Designing a nanobody against a Paenibacillus DUF7662 protein

This site on a DUF7662 domain-containing protein, from an unclassified Paenibacillus, poses a problem of mixed chemistry. Its helices set leucines and a valine among several glutamates and an arginine, with a loop and a strand alongside. A binder has to cover the hydrophobic surface while accommodating charges of both signs.

Target sequence: MFKFENISRVLQLTDNNQATLKIEHLNELVKEIDPDGFPNSAYDKSWRTWWSNNKSSPKRQCHAWLSVGWQTDVSKSKQGEYITFIRE

Starting nanobody: QVQLVESGGGSVQAGGSLRLSCAASGSLSSFVTVGWYRQAPGKQRELVAAITFSGRTNYADFVKGRFTISRDNAKNTVYLQMNSLKPEDTAVYYCKAVKLEGGEISEIIHYWGQGTQVTVSS

Here is the predicted structure of the unmutated complex.
């Protein structure tokens, strides 16, 4: 699942313990590697599940941020607009 | 302020080769992604190749194995080796880099070079 590798890199370059990033900008970065970009479920009513930290499958997108020590916080995120990432 | 300077463009006959270079004013490790785009007269700017920090690459379908993107972090330079050039490859080639900048909601900023002309004659 390295379609989302650029998300990992953005987070690695962040000095703070919280980063709030526009979904459209993350999608542009993903499209540089995979022209399809984010699926509809990243934006629609299922967006909290799509952006969740659930490791139920090795192919899930969450490995892009979990592998570099970050997690999403969907309670500080907004559907279709931005996702907040946090780390210790 | 990030500056990107392309070089290596020029005129060649079909079947020829060129190597484009993109020198960055800052460390390449500070960018999320670096890539090459091109724009021919009357057409939209289109992705040619991109390279991630880990060295993974993506190529547009029209490249068909003819071009190779690479990076040299020690020289702060990204290259595009173009082989088997065709007249339809004639375009201005632009280097692009992406950097994260802070704020209340962090922004992802795109930097572009001035472009370098590639002309392939039949």
């Amino acid at each position: 699942m390295f379609k989302f590798e650029n998300i990992s890199r953005v987070l690695q370059l962040t000095d703070n313990n919280q980063a709030t990033l526009k979904i459209e900008h993350l999608n542009e970065l993903v499209k540089e590697i995979d022209p399809d970009g984010f699926p509809n479920s990243a934006y629609d009513k299922s967006w909290r599940t799509w952006w969740s930290n659930n490791k139920s499958s090795p192919k899930r997108q969450c490995h892009a941020w979990l592998s570099v020590g970050w997690q999403t916080d969907v309670s500080k995120s907004k559907q279709g607009e931005y996702i907040t990432f946090i780390r210790e | 302020q990030v500056q990107l300077v392309e070089s290596g463009g020029g005129s060649v006959q079909a079947g020829g080769s060129l190597r484009l270079s993109c020198a960055a004013s800052g460390s390449l490790s500070s960018f999320v992604t670096v890539g090459w785009y091109r724009q021919a007269p009357g057409k939209q700017r289109e992705l040619v190749a991109a390279i991630t920090f880990s060295g993974r690459t993506n190529y547009a379908d029209f490249v068909k194995g003819r071009f190779t993107i690479s990076r040299d972090n020690a020289k702060n330079t990204v290259y595009l080796q173009m082989n088997s050039l065709k007249p339809e490859d004639t375009a201005v080639y632009y280097c692009k880099a992406v950097k994260l900048e802070g704020g209340e909601i962090s922004e992802i900023i795109h930097y572009w070079g001035q472009g370098t002309q590639v002309t392939v004659s039949s």

Every complex described here is a computed model, and every binding outcome is a prediction rather than a measurement. Residues are numbered sequentially along each chain, not by an antibody scheme.

At the start, the binder's CDR1 loop lies over target Arg9 and Val10, CDR2 meets target Glu5, and CDR3 reaches from target Thr20 to Glu32. Each candidate is made by editing the parent, the best binder design so far.

1. What is the net effect on binding when the parent takes Thr52→Arg and Phe53→Tyr? Result: A predicted net loss. In the parent, Thr52 hydrogen-bonds to target Glu5 and Phe53 rests against target Arg9. The candidate cannot be placed reliably, so contacts do not show which edit is responsible.

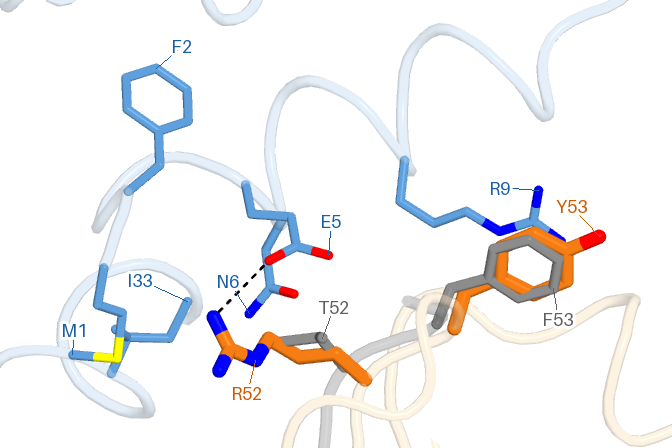
Thr52→Arg and Phe53→Tyr near target Glu5, Arg9 and Ile33, with old side chains gray, new ones orange and target residues blue. Here and below, any dashes link polar atoms that lie close in one sampled model; only those that persist from model to model count as bonds in the text.

2. Would the Ser30→Asn candidate bind more strongly or more weakly? Result: More strongly, by prediction, and it becomes the parent. Either side chain in this CDR1 position only grazes target Leu13. Elsewhere, binder Leu100 trades target Thr14 for Leu21, and binder Ile105 gains target Lys22, so the benefit may be indirect.

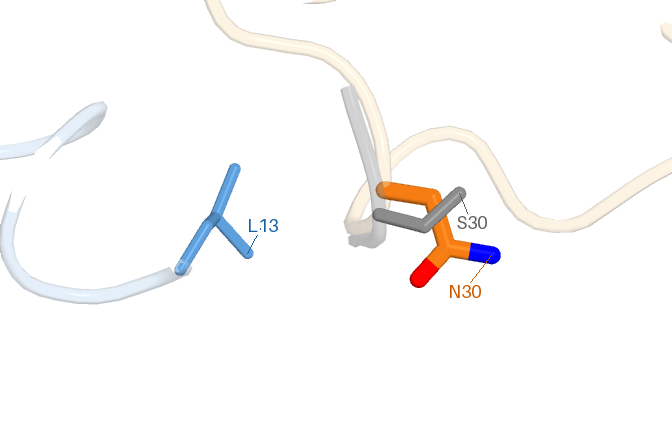
Ser30→Asn beside target Leu13.

3. Do Phe53→Tyr, Ser54→Asp and Ser106→Asn improve binding, or are they a liability? Result: They are a large predicted liability. The parent's Ser54 hydrogen-bonds to target Glu5, and its Ser106 to target Thr20, Lys22 and His25. Without a dependable model of the new complex, the loss cannot be traced to one edit.

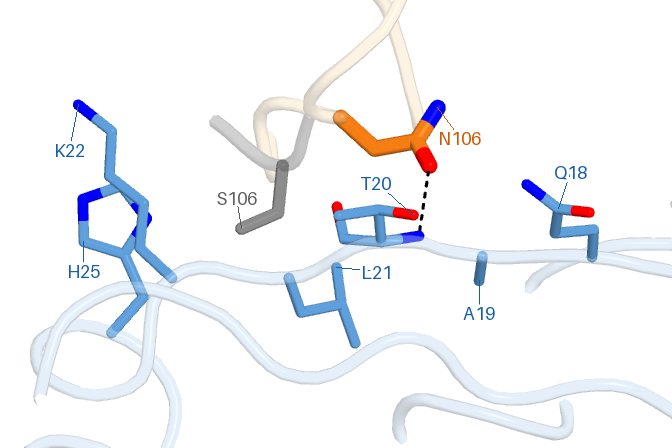
Ser106→Asn near target Thr20, Leu21, Lys22 and His25.

4. Is the candidate with Ser29→Ile, Val32→Arg and Ser106→Ile predicted to be the better binder? Result: No, far worse. The parent's Val32 nestles among target Asn6, Arg9, Val10 and Leu29, where a long, positive arginine plausibly fits badly. The new placement is uncertain, however, and either serine edit may contribute.

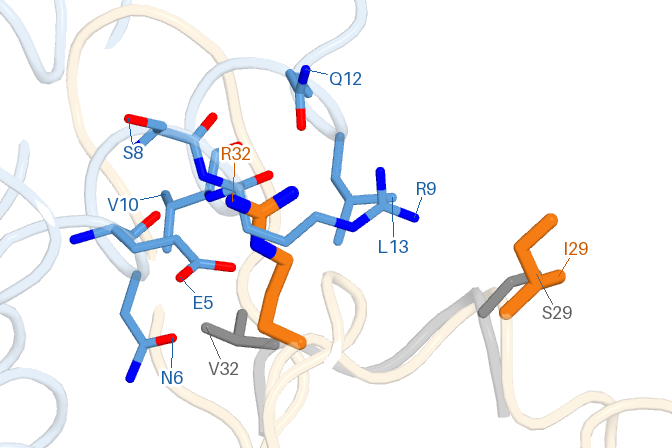
Val32→Arg and Ser29→Ile laid onto the parent's pose, near target Asn6, Arg9, Val10 and Leu13.

5. Would Val98→Asn, Glu104→Asp and Ser106→Gly be worth keeping? Result: Not especially; predicted binding barely changes, and the parent stays. In CDR3, Asn98 still touches target Leu29 and adds a hydrogen bond to target Glu32, while position 104 remains peripheral. Gly106 loses serine's other contacts but keeps the backbone pairing with target Thr20, which needs no side chain. Gains and losses may cancel.

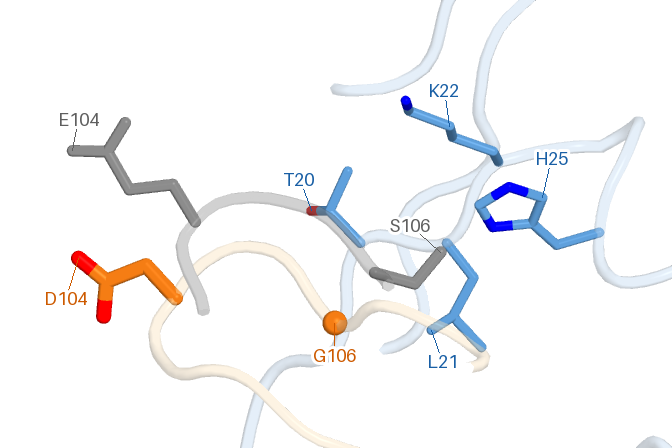
Ser106→Gly and Glu104→Asp near target Thr20, Leu21, Lys22 and His25.

6. What is the net effect of Thr33→Tyr on binding? Result: A large predicted loss. The CDR1 tyrosine keeps a hydrogen bond to target Glu32 and reaches target Leu29. However, binder Thr52, Asn58 and His110 lose contacts with target Glu5, Ile33 and Glu28, respectively, suggesting that the bulky ring disturbs the surrounding fit.

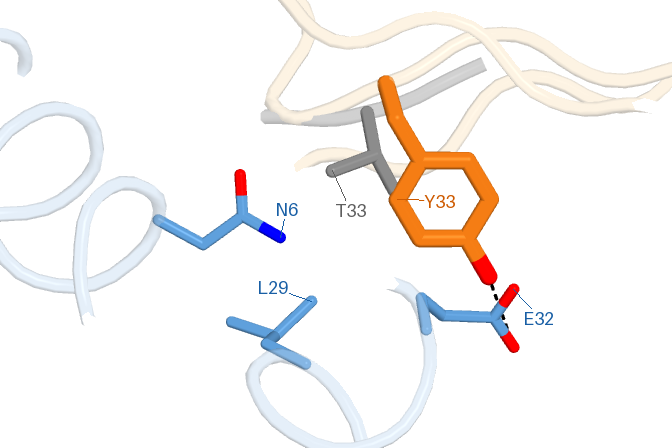
Thr33→Tyr near target Asn6, Leu29 and Glu32.

7. Would Ser106→Asn alone make a stronger or a weaker binder? Result: Weaker, the prediction suggests. Asn106 lies against target Ala19 and Leu21 but lacks serine's hydrogen bonds to target Thr20, Lys22 and His25. Unlike glycine, it gives up the backbone pairing with the strand, which may explain the cost in this parent.

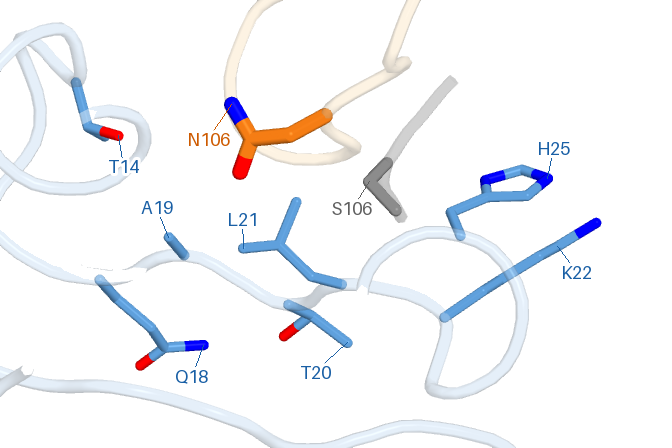
Ser106→Asn near target Ala19, Thr20, Leu21 and His25.

8. Does Ser54→Asp improve binding, or is it a liability? Result: It is a predicted liability here. Serine in this CDR2 position hydrogen-bonds to target Glu5, whereas aspartate finds no lasting partner, and nearby binder residues lose target Phe2 and Ile33. A carboxylate is probably a poor substitute for a hydroxyl while it faces a glutamate.

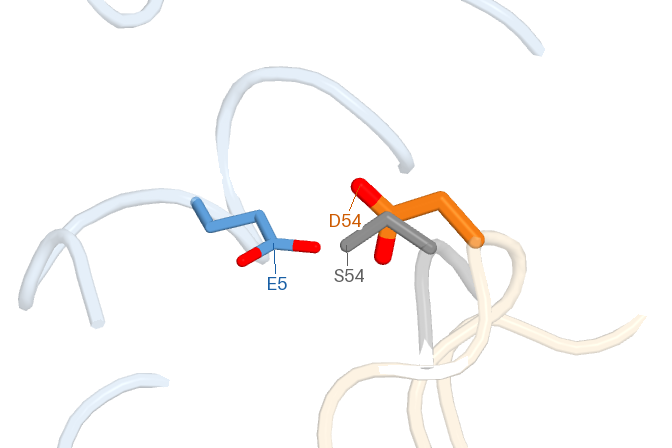
Ser54→Asp beside target Glu5.

9. Is the candidate with Val98→Phe, Gly102→Gln and Ser106→Asn predicted to be the better binder? Result: Yes, and all three edits pass into the new parent. Valine met only target Leu29, but the broader Phe98 also covers target Glu28 and Glu32. Where glycine had no steady partner, the Gln102 side chain reaches the target loop, hydrogen-bonding to Leu13 and Asp15. Asn106 merely touches target Leu21, and binder Lys96 loses its salt bridge to target Glu32. The edits at 98 and 102 probably outweigh these costs, though their shares are unknown.

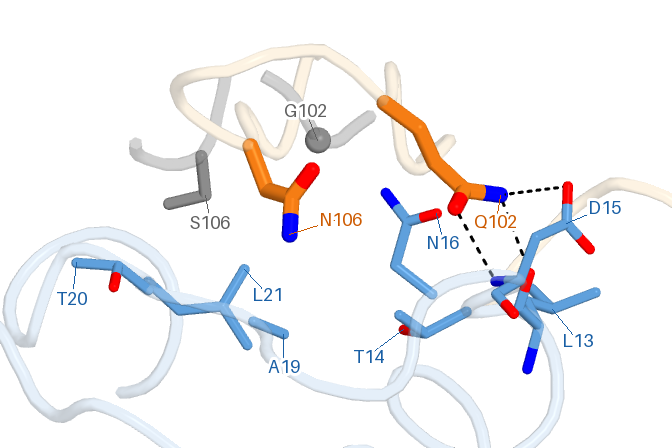
Ser106→Asn and Gly102→Gln near target Leu13, Thr14, Asp15 and Leu21.

10. Would Ile108→Leu be worth keeping? Result: No, predicted binding declines. This CDR3 isoleucine contacts target Leu21, His25 and Leu29. Leucine keeps target His25 and gains Val10 but leaves both target leucines. Since the two side chains are equal in size, branching probably matters.

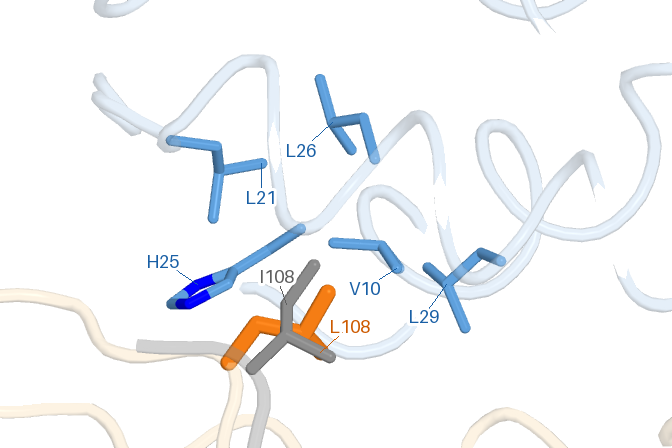
Ile108→Leu among target Val10, Leu21, His25 and Leu29.

11. What is the net effect of Val32→Gly, Phe53→Tyr and Asn58→Asp? Result: A net loss in predicted binding. The nanobody sits differently: Gly32 has none of valine's contacts, Tyr53 leaves target Arg9 for Asp15, and Asp58 leaves target Glu32 and Ile33 for Gln12. Removing a hydrophobic anchor could prompt this, but the edits are not separated.

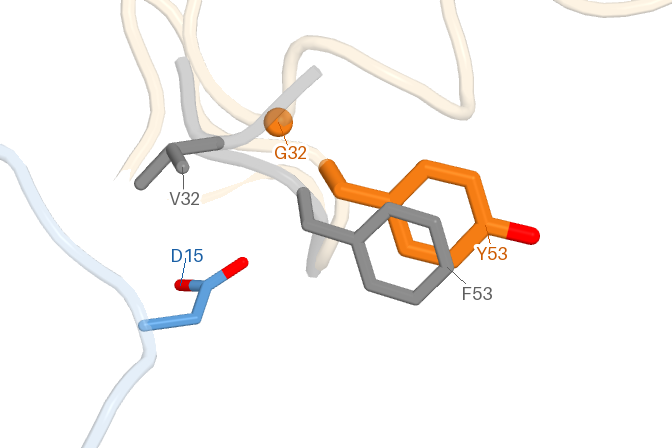
Val32→Gly and Phe53→Tyr with target Asp15, the old binder laid onto the new pose.

12. Would Ser54→Asp with Glu107→Leu make a stronger or a weaker binder? Result: Much stronger, by prediction, and this becomes the parent. Leu107 replaces a salt bridge to target Lys22 with packing against target Lys22 and His25. Position 54 gives up its hydrogen bonds to target Glu5, but this time the aspartate forms a salt bridge with target Arg9. Since Ser54→Asp alone hurts an earlier parent, it may depend on its surroundings, or Leu107 may supply the gain.

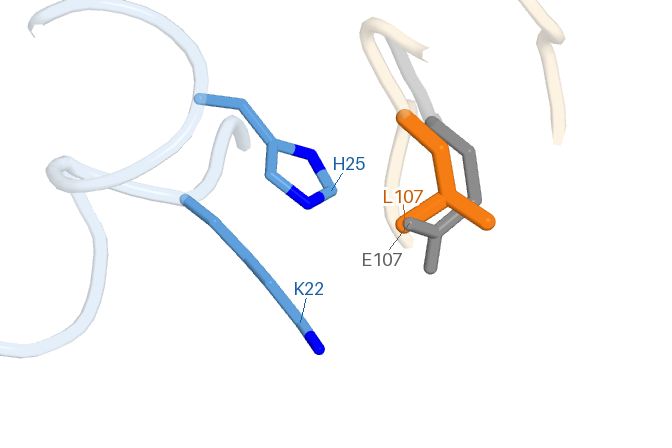
Glu107→Leu beside target Lys22 and His25.

13. Does Thr33→Asp improve binding, or is it a liability? Result: It is a severe predicted liability. Threonine hydrogen-bonds to target Glu32, whereas aspartate pairs with target Arg9. The binder shifts, and its Val32 loses target Arg9, Val10 and Leu29. Repulsion from target Glu32 may drive a move that the new salt bridge cannot repay.

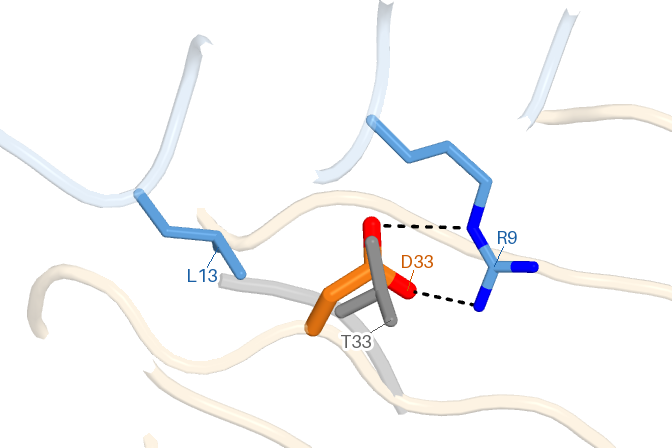
Thr33→Asp near target Arg9 and Leu13, the old binder laid onto the new pose.

14. Is the candidate with Phe98→Leu and Glu104→Tyr predicted to be the better binder? Result: No, far worse. Leu98 keeps target Leu29 and Glu32 but misses Glu28, and binder Ile108 loses target Val10 and Leu26. Position 104 only brushes target Thr20 either way. Losing the ring seems the likelier cause, though neither edit is tested alone.

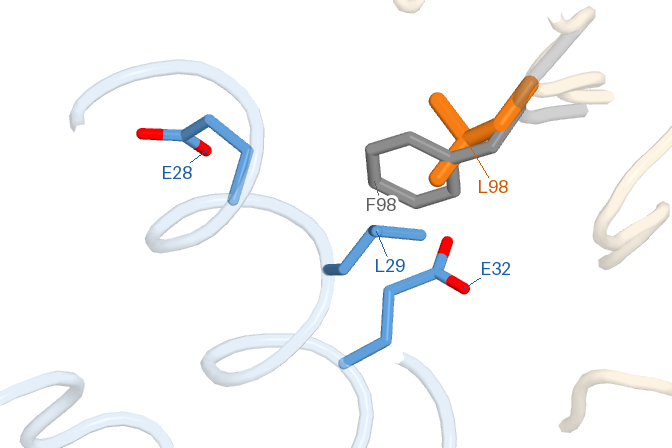
Phe98→Leu near target Glu28, Leu29 and Glu32.

15. Would Phe98→Tyr be worth keeping? Result: Not especially; expected binding is about the same, so Phe98 stays. Tyrosine covers the same target Glu28, Leu29 and Glu32 and adds a hydrogen bond to Glu28. That bond may do little more than replace bonds to water.

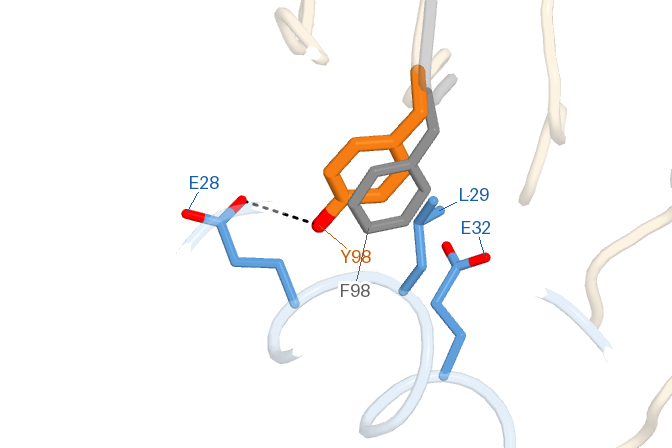
Phe98→Tyr near target Glu28, Leu29 and Glu32.

16. What is the net effect of Phe53→Tyr, Phe98→Ser and Gln102→Gly? Result: A large loss in predicted binding. Tyr53 keeps target Arg9 and Leu13 but loses Gln12, the small Ser98 scarcely reaches target Leu29 and Glu32, and Gly102 releases the target loop. Several patches thin out together, so no single edit can be blamed.

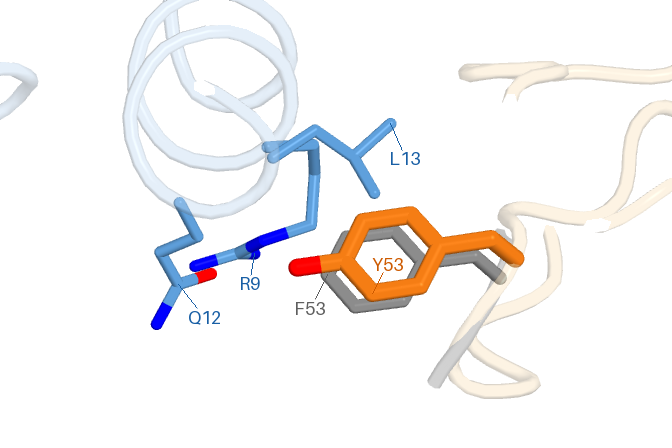
Phe53→Tyr near target Arg9, Gln12 and Leu13.

17. Would Asp54→Glu with Ile105→Val make a stronger or a weaker binder? Result: Much weaker, as modelled. The longer Glu54 loses the salt bridge to target Arg9 and brings its negative charge near target Glu5. The shorter Val105 almost loses contact with target Thr20. Either change in reach could be costly.

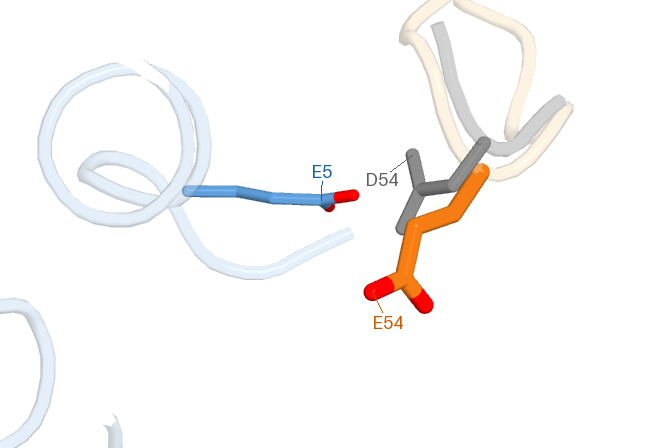
Asp54→Glu near target Glu5, the old binder laid onto the new pose.

18. Do Phe53→Leu and Leu100→Val improve binding, or are they a liability? Result: They are a major predicted liability. Leu53 loses target Gln12, and Val100 touches target Val10 instead of Leu13. Binder Thr52 and Arg56 stop lying against target Arg9, while binder Asp54 nears target Glu5. The smaller side chains may let CDR2 settle less favorably.

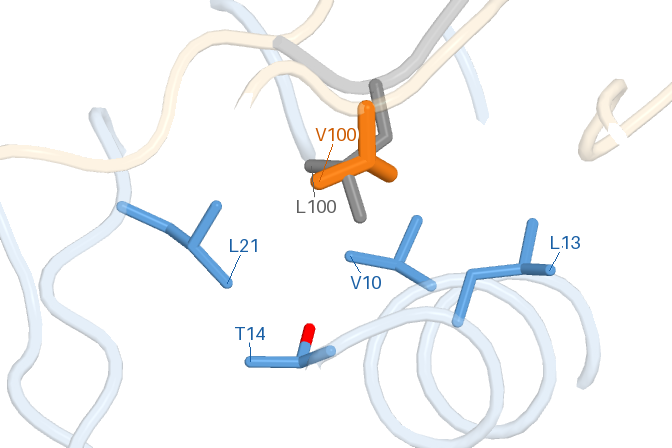
Leu100→Val near target Val10, Leu13, Thr14 and Leu21.

The best design overall is candidate 12, which carries Ser30→Asn, Ser54→Asp, Val98→Phe, Gly102→Gln, Ser106→Asn and Glu107→Leu. It is predicted to bind far better than the start, and its interface is modelled with confidence.

Final sequence: QVQLVESGGGSVQAGGSLRLSCAASGSLSNFVTVGWYRQAPGKQRELVAAITFDGRTNYADFVKGRFTISRDNAKNTVYLQMNSLKPEDTAVYYCKAFKLEQGEINLIIHYWGQGTQVTVSS

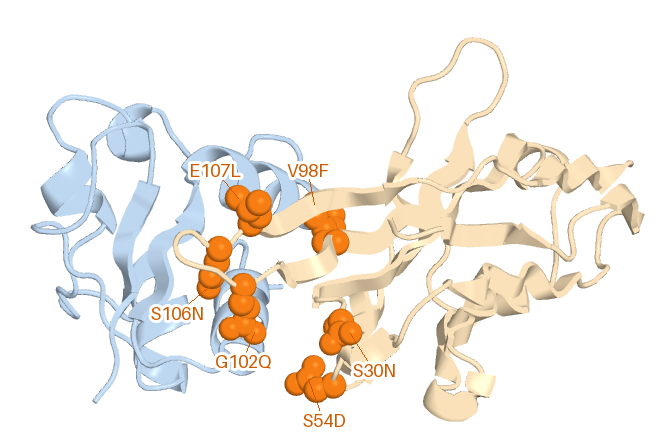
The final complex, with the target pale blue, the binder pale orange and side chains that differ from the start as orange spheres.

What does this target want from a binder? The predictions favor closely fitted hydrophobic cover for its helices: binder Val32 on target Val10 and Leu29, Phe53 across target Arg9, Gln12 and Leu13, and Leu100 on target Leu13. At binder position 98, phenylalanine and tyrosine serve about equally against target Glu28, Leu29 and Glu32. Beside target His25, the best design uses Leu107 and Ile108, with isoleucine preferred to leucine at 108.

Around this surface, the predictions favor polar groups that reach a specific partner. Binder Thr33 bonds to target Glu32, Gln102 holds the target loop at Asp15, and Asp54 suits the site when it can pair with target Arg9. The backbone of binder Asn106 pairs with target Thr20 in the final model. Many of these preferences rest on combined edits and remain inferences.

The predictions disfavor tyrosine or aspartate at binder position 33, an acid at 54 that misses target Arg9, and combinations that shrink the side chains at 32, 53, 98 or 100 from those of the best design. A new hydrogen bond or salt bridge is not expected to help much if the surrounding packing is lost to make it.